An antibody Fv against a DUF2283 domain

The target was a DUF2283 domain-containing protein from Pseudomonadota. Its site spanned a set of beta strands and adjoining loops, where hydrophobic side chains lay among polar and acidic ones.

Target sequence: MKITYDDQDDILHIEFSKEPIIKDVSHGWNVNIGFGTKGIVEITILEAKAGGYWPLENAKELLLLAA

Starting antibody Fv: VH: EVQLVQSGAEVKKPGESLKISCKGSGYSKVKFNTGWVRQMPGKGLEWMGLIYEDDGATEYSPSFQGQVTISADKSITTAYLQWSSLKASDTAMYYCARSLGRFNLILASWGQGTLVTVSS VL: DIVMTQTPLSSPVTLGQPASISCRSSQSLLNSDGKILLSWLQQRPGQPPRLLIYEASNRGSGVPDRFSGSGAGTDFTLKISRVEAEDVGVYYCMQTVQFPLTFGGGTKVEIK

Structure prediction before any mutation:
């Protein structure tokens, strides 16, 4: 699992695997979840700190979006 | 925050070619979809088309199909709108706008606009 | 194509009073996920469009709570509870449920 936070643009990116993405799901304008054949491949969140997703210790909502 | 910066204003003559750009802030792993919108002087908004930056697929409004080309260079987070032969009726403000998701398009970020003036 | 019809064309309002803008679509804006893909945009004089409302009723980033959206099916409303000087501009509804993406004709809000 690779976690990248871009402080300049407030973008959180979580990479779970490198497999190809075959579908995605969006929540609102700022959250996108990519799926492969084995599950979640990545999560992208715009305005992550402003939305309370960063730092990750407070990111309970990420678990709900992934369900 | 994500910001879109468009290329500067253009003054052209009919028949000339033009390529204008829309550059996002530089996080290249994000999968944006970029749309182009025309606003003729004193008029409303018209959707021209969009490009899915991950695979380069495009969707054009029927009114603009064959009239313009939409392209992107994901490596520099830039989308383009181009004409091979401008007409005086192409005089307008052109906006780019971005959506994060492929299925739930929400144009949340807008560029500052590029004024194109085509005069004989 | 989905036709988006806005009324009124112009809405002069007294400062501090409410404004209400209507948008009607020629067909349902509900997608397969149960989301209403209707947005409201604000364009202040000389400025680019700005997202105000997405999915019919959700405020965009940094949008004051005096702006609210409502509606379902084919009839949608944008309300400004107390108009301020900075609210002058043109408001557009937009559907993104199917291509081509289409806008309403716009409603000009101005202070009288």
């Amino acid at each position: 699992m690779k976690i990248t936070y871009d402080d300049q643009d407030d973008i959180l990116h979580i990479e779970f695997s490198k497999e190809p993405i075959i579908k995605d799901v969006s929540h609102g304008w700022n959250v996108n979840i990519g799926f492969g054949t084995k599950g979640i491949v990545e999560i992208t969140i715009l305005e992550a700190k402003a939305g309370g997703y960063w730092p990750l210790e407070n990111a309970k909502e990420l678990l709900l979006l992934a369900a | 925050e994500v910001q879109l910066v468009q290329s500067g204003a253009e003054v052209k003559k009919p028949g000339e070619s033009l390529k204008i750009s829309c550059k996002g802030s530089g996080y290249s792993k994000v999968k944006f979809n970029t749309g182009w919108v025309r606003q003729m002087p004193g008029k409303g908004l018209e959707w021209m088309g969009l490009i899915y930056e991950d695979d380069g697929a495009t969707e054009y409004s029927p009114s603009f199909q064959g009239q313009v080309t939409i392209s992107a260079d994901k490596s520099i987070t830039t989308a383009y709108l181009q004409w091979s032969s401008l007409k005086a009726s192409d005089t307008a403000m052109y906006y780019c706008a971005r959506s994060l998701g492929r299925f739930n398009l929400i144009l949340a970020s807008w560029g500052q606009g590029t004024l194109v003036t085509v005069s004989s | 194509d989905i036709v988006m019809t806005q009324t009124p064309l112009s809405s002069p309002v007294t400062l501090g009073q409410p404004a209400s803008i209507s948008c009607r679509s020629s067909q349902s804006l509900l997608n397969s996920d149960g989301k209403i893909l209707l947005s409201w945009l604000q364009q202040r004089p000389g400025q680019p469009p700005r997202l105000l409302i997405y999915e019919a009723s959700n405020r965009g980033s940094g949008v004051p709570d005096r702006f609210s959206g409502s509606g379902a099916g084919t009839d949608f409303t944008l309300k400004i509870s107390r108009v301020e000087a900075e609210d002058v501009g043109v408001y557009y509804c937009m559907q993104t449920v199917q291509f081509p993406l289409t806008f309403g004709g716009g409603t000009k809000v101005e202070i009288k």

Antibody residues are marked HC (heavy chain) or LC (light chain) and numbered sequentially along each chain. All structures and changes in binding came from computation, and none was measured experimentally.

In the starting design, which served as the first lead, HC Leu100 lay across target Asn30, Val31, Asn32, Thr44 and Leu46. HC Ile106, HC Ala108, LC Tyr54 and LC Ser61 surrounded target Trp29, while HC Lys31 formed a salt bridge with target Glu42.

The first trial changed HC leucine 100 to phenylalanine and HC phenylalanine 103 to valine, both in CDR-H3, and predicted affinity held steady. The new ring covered the same target residues as leucine, whereas valine only grazed target Asp24, against which HC Phe103 had rested. Neither replacement was kept.

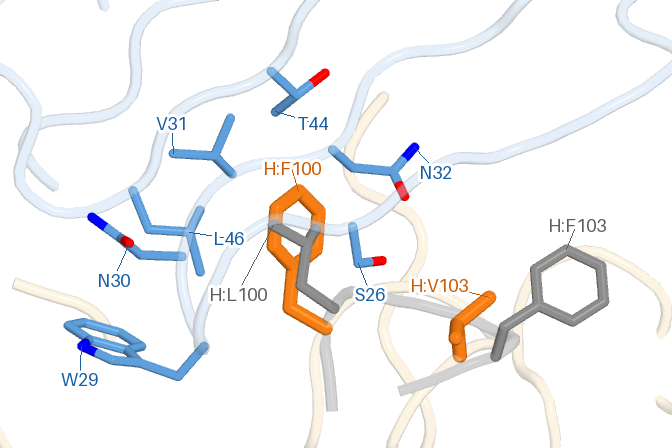
HC leucine 100 to phenylalanine and phenylalanine 103 to valine, with old side chains gray, new ones orange, and target residues including Ser26, Asn32 and Leu46 blue. These views use one predicted model apiece and draw its polar contacts as dashes; the text follows the consensus of the predictions, so the two can differ.

Changing HC valine 30 to isoleucine in CDR-H1 made little difference to the prediction. The extra carbon reached target His13 while contact with Ile11 and Thr44 persisted, but this brought no evident benefit, and valine stayed.

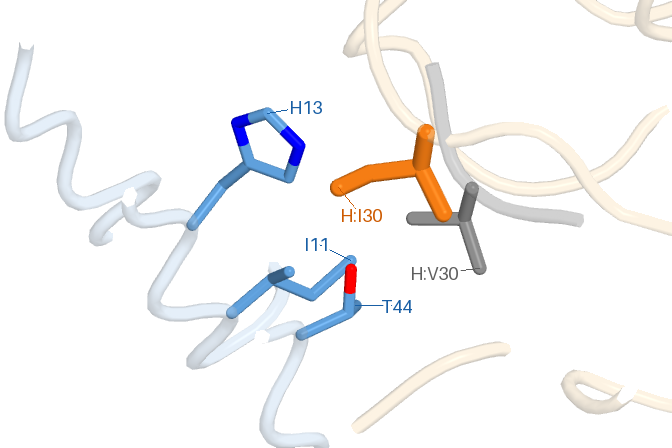
HC valine 30 to isoleucine beside target Ile11, His13 and Thr44.

HC isoleucine 106 to proline, in CDR-H3, came out level with the current lead and was set aside. Either residue offered a nonpolar surface to the indole ring of target Trp29.

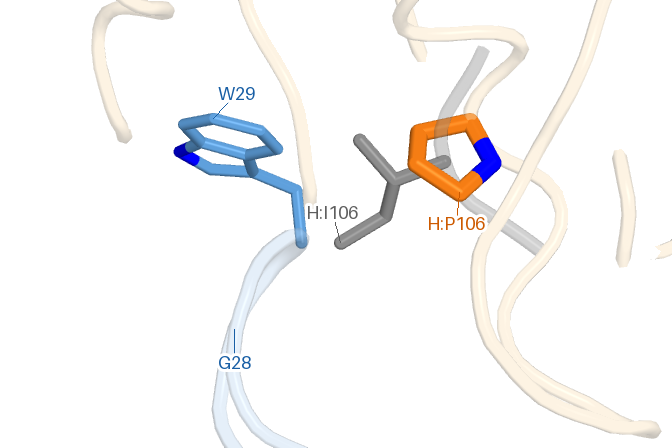
HC isoleucine 106 to proline beside target Gly28 and Trp29.

With HC glycine 101 to glutamate, also in CDR-H3, predicted affinity fell. Glycine had lightly brushed target Ser26 and Asn32, but the variant could not be placed reliably. Limited room or a need for glycine's backbone flexibility might explain the loss, so far as anything could be inferred. Glycine was retained.

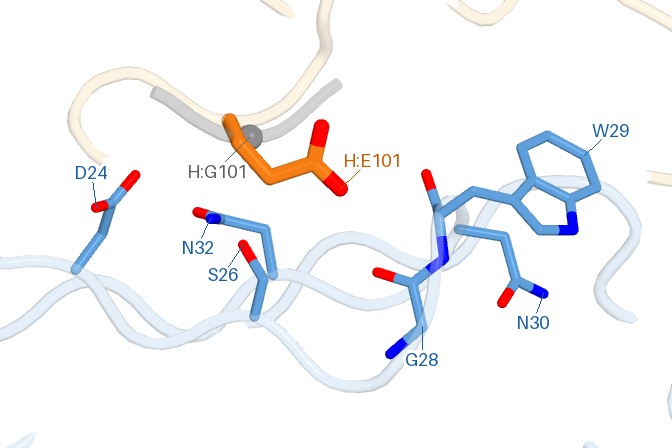
HC glycine 101 to glutamate near target Asp24, Ser26 and Asn32.

HC tyrosine 27 to asparagine, in CDR-H1, left predicted affinity about the same. The ring had lain against target Thr4 and Asp6, whereas the smaller amide scarcely reached Asp6, Gln8 and Asp9. That aromatic packing seemed dispensable, though the current lead stood.

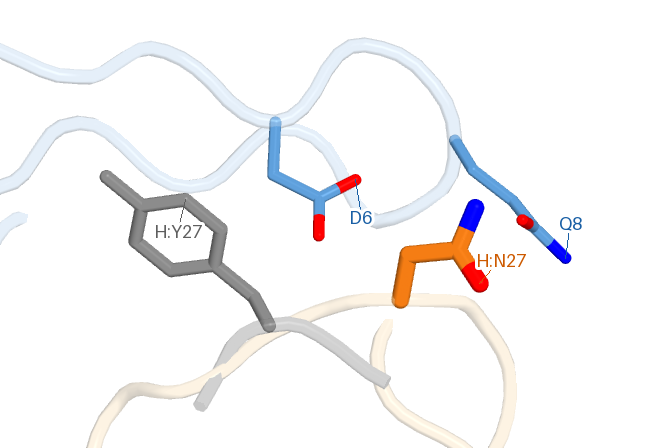
HC tyrosine 27 to asparagine near target Asp6 and Gln8, with the old binder overlaid on the new pose.

The next trial, HC tyrosine 27 to threonine, also tied in the prediction and was not adopted. Ring packing gave way to a backbone hydrogen bond with target Asp6, and the HC Gly26 backbone bonded to target Asp9.

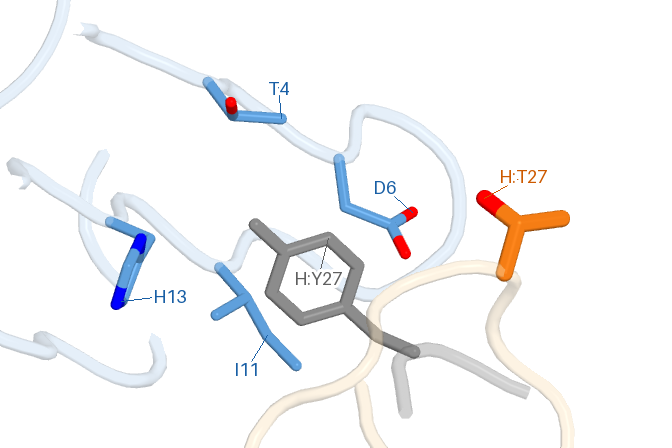
HC tyrosine 27 to threonine among target Thr4, Asp6, Ile11 and His13.

LC serine 61 to lysine, in CDR-L2, brought no appreciable change in predicted affinity. A hydrogen bond to target Glu47 became a salt bridge, but HC Ile106 and HC Ala108 lost their packing against target Trp29. The effects may have cancelled, and serine remained.

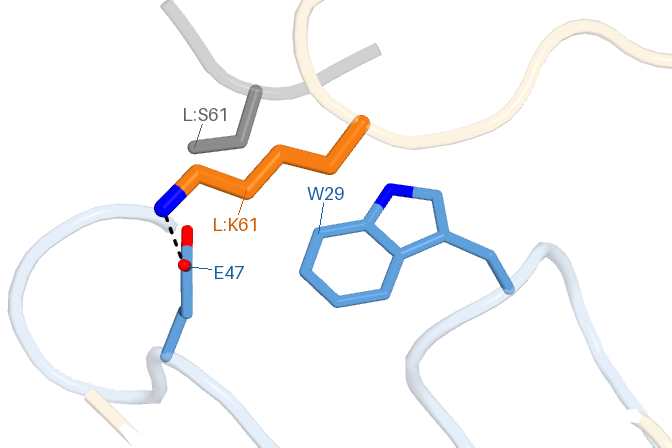
LC serine 61 to lysine beside target Trp29 and Glu47.

HC isoleucine 106 to histidine matched the current lead in the prediction without displacing it. The imidazole met target Trp29 as isoleucine and proline had, suggesting that quite different side chains could supply this contact.

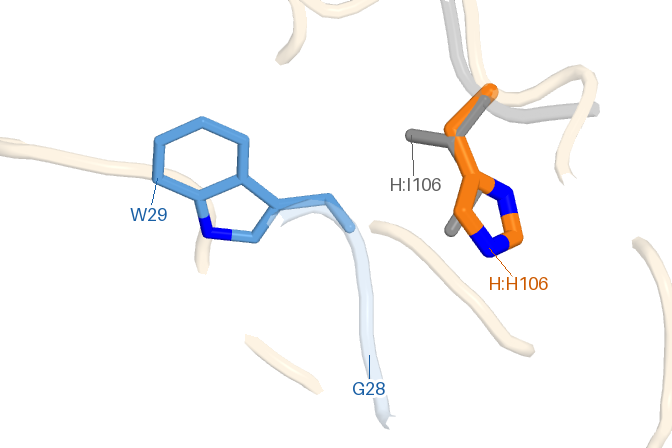
HC isoleucine 106 to histidine beside target Gly28 and Trp29.

HC glycine 101 to arginine, combined with HC asparagine 104 to arginine, came out behind in the prediction and was dropped. Both original CDR-H3 residues had skimmed target Ser26, and the variant had no dependable modelled position. The loss fitted a preference for glycine at HC 101, but could not be assigned to either replacement alone.

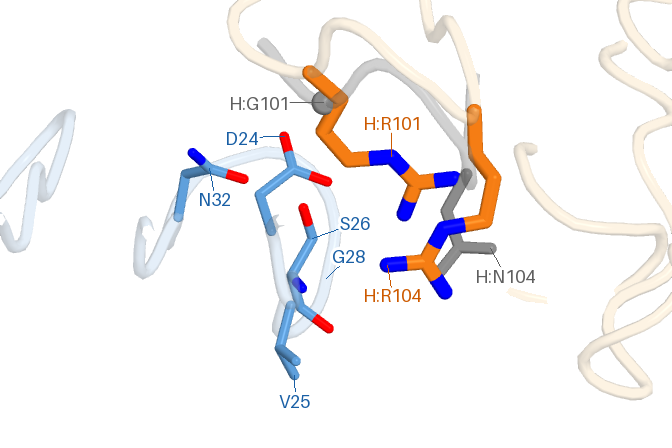
HC glycine 101 and asparagine 104, each changed to arginine, near target Asp24, Ser26 and Asn32.

On changing LC glycine 60 to histidine in CDR-L2, predicted affinity rose. Glycine had made no lasting contact, whereas histidine leaned against target Trp29. Covering more of that large aromatic side chain probably accounted for the gain, and this variant became the current lead.

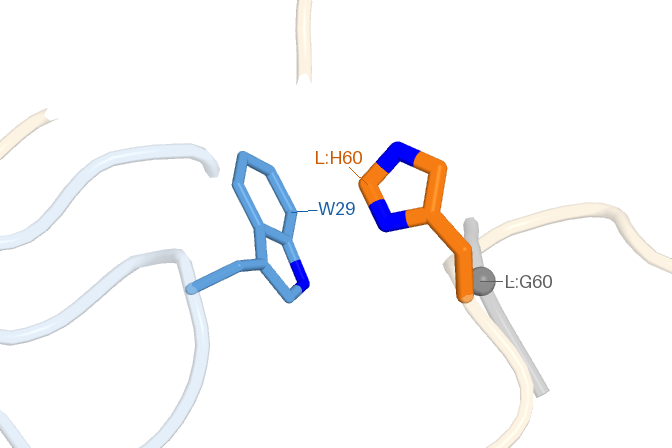
LC glycine 60 to histidine beside target Trp29.

LC histidine 60 to methionine was neutral in the prediction. The flexible thioether also lay against target Trp29, implying that a ring was not required. Histidine was carried forward.

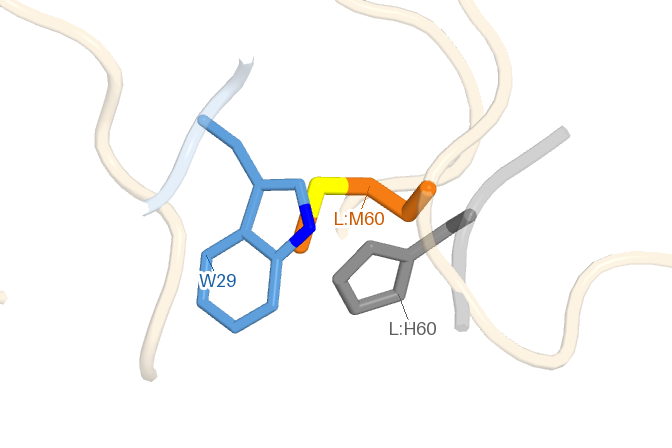
LC histidine 60 to methionine beside target Trp29.

Predicted affinity hardly moved with LC lysine 35 to histidine in CDR-L1. In the current lead, lysine had only marginal contact with target Ser26, and histidine did no more. Lysine stayed.

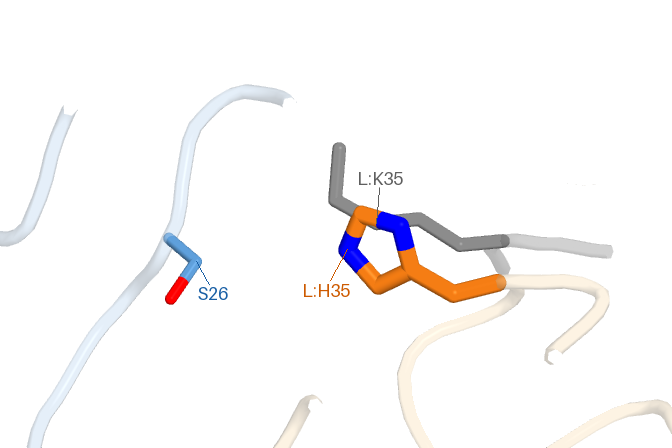
LC lysine 35 to histidine near target Ser26.

Pairing LC histidine 60 to phenylalanine with LC valine 97 to isoleucine made predicted affinity fall. Phenylalanine still met target Trp29, and LC 97, in CDR-L3, had no persistent target contact in either form. HC Leu100 lost its packing against target Val31, but the contacts gave no clear explanation. The pair was discarded.

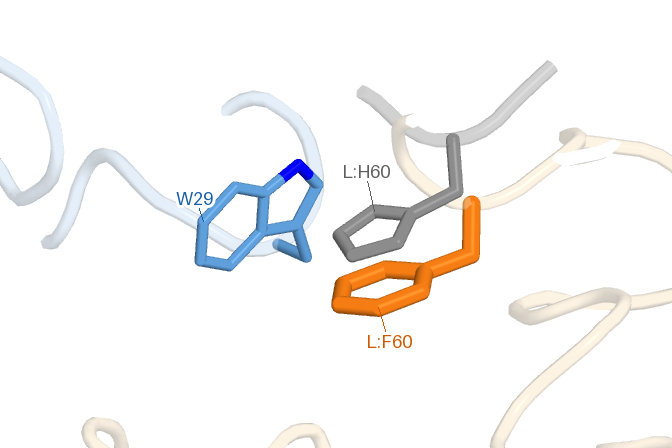
LC histidine 60 to phenylalanine, from the paired replacement, beside target Trp29.

Alone, LC histidine 60 to phenylalanine came out even with the current lead, which was retained. Like histidine and methionine, phenylalanine covered target Trp29. The preceding loss therefore probably arose from LC Ile97 or from the combination.

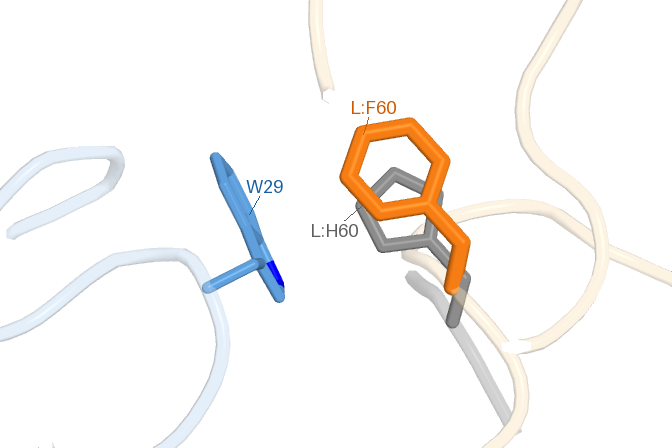
LC histidine 60 to phenylalanine beside target Trp29.

HC glycine 26 to lysine, in CDR-H1, left the prediction essentially unchanged and was not kept. Glycine had brushed target Asp9, and lysine only skirted Gln8 and Asp9, forming no salt bridge despite its complementary charge.

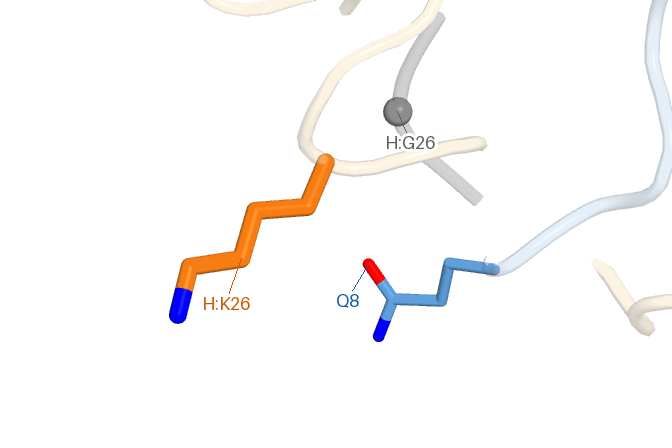
HC glycine 26 to lysine near target Gln8.

HC phenylalanine 103 to serine came out ahead in the prediction. In the current lead, the ring had rested on target Lys23 and Asp24. Serine stayed against Asp24, bonded to it through its own backbone, and hydrogen-bonded to the backbone and side chain of target Ser26. A small hydroxyl group seemed to suit this polar strand, offering bonds that phenylalanine and the earlier valine side chain could not. The replacement was adopted.

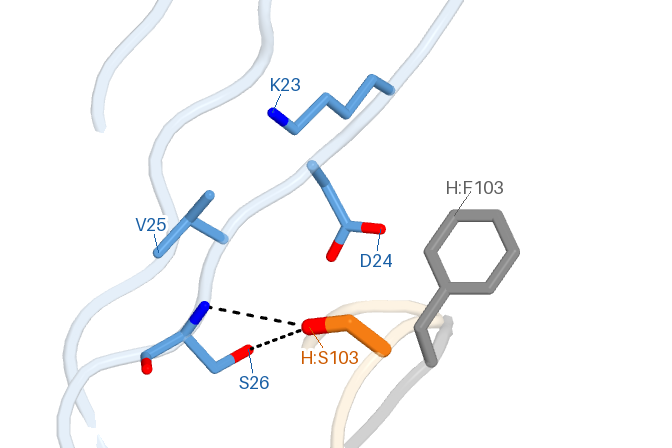
HC phenylalanine 103 to serine along target Lys23, Asp24, Val25 and Ser26.

With HC tyrosine 27 to aspartate and HC alanine 108 to tyrosine together, predicted affinity rose, and both were kept. Aspartate gave up the ring's packing against target Thr4, Ile11 and His13 and only just reached Asp6. In CDR-H3, HC Tyr108 preserved alanine's contact with target Trp29 and extended to Leu46. That broader hydrophobic cover was a plausible contributor, but neither replacement was tested alone.

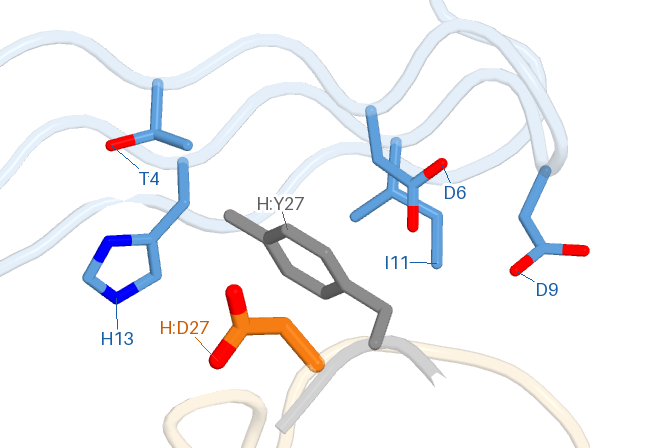
HC tyrosine 27 to aspartate among target Thr4, Asp6, Asp9, Ile11 and His13.

The best design thus carried LC His60, HC Ser103, HC Asp27 and HC Tyr108. It came out far ahead of the start in the prediction, with a confidently modelled interface.

Final antibody Fv: VH: EVQLVQSGAEVKKPGESLKISCKGSGDSKVKFNTGWVRQMPGKGLEWMGLIYEDDGATEYSPSFQGQVTISADKSITTAYLQWSSLKASDTAMYYCARSLGRSNLILYSWGQGTLVTVSS VL: DIVMTQTPLSSPVTLGQPASISCRSSQSLLNSDGKILLSWLQQRPGQPPRLLIYEASNRHSGVPDRFSGSGAGTDFTLKISRVEAEDVGVYYCMQTVQFPLTFGGGTKVEIK

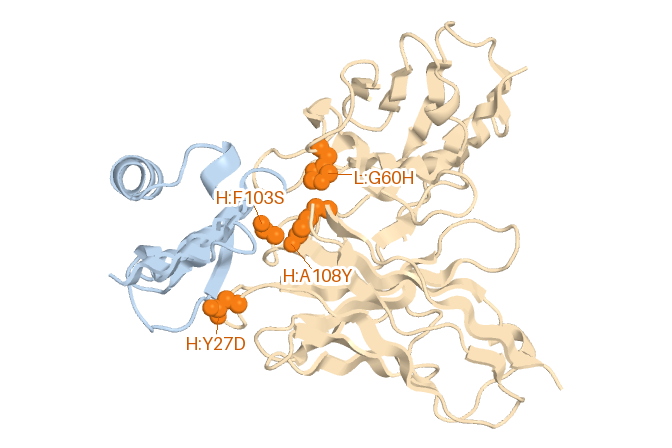
The final complex, with the target pale blue, the binder pale orange, and side chains differing from the start as orange spheres.

Overall, the predictions favored enclosing target Trp29 with LC Tyr54, LC 60, HC 106 and HC 108. LC 60 benefited from a substantial side chain, with histidine, methionine and phenylalanine comparable, while HC 106 accepted isoleucine, proline or histidine. Tyrosine at HC 108 was favored in company with aspartate at HC 27, a position that needed no ring. HC Leu100, Phe32 and Val30 supplied nonpolar cover around target Thr44 and Leu46.

On the polar part of the site, the predictions favored a small hydrogen-bonding residue at HC 103, facing target Asp24 and Ser26, and the best design retained the salt bridge from HC Lys31 to target Glu42. They gave no reward for lysine at HC 26 or LC 61. They argued against long, charged side chains in place of HC Gly101 and, more tentatively, against enlarging LC Val97.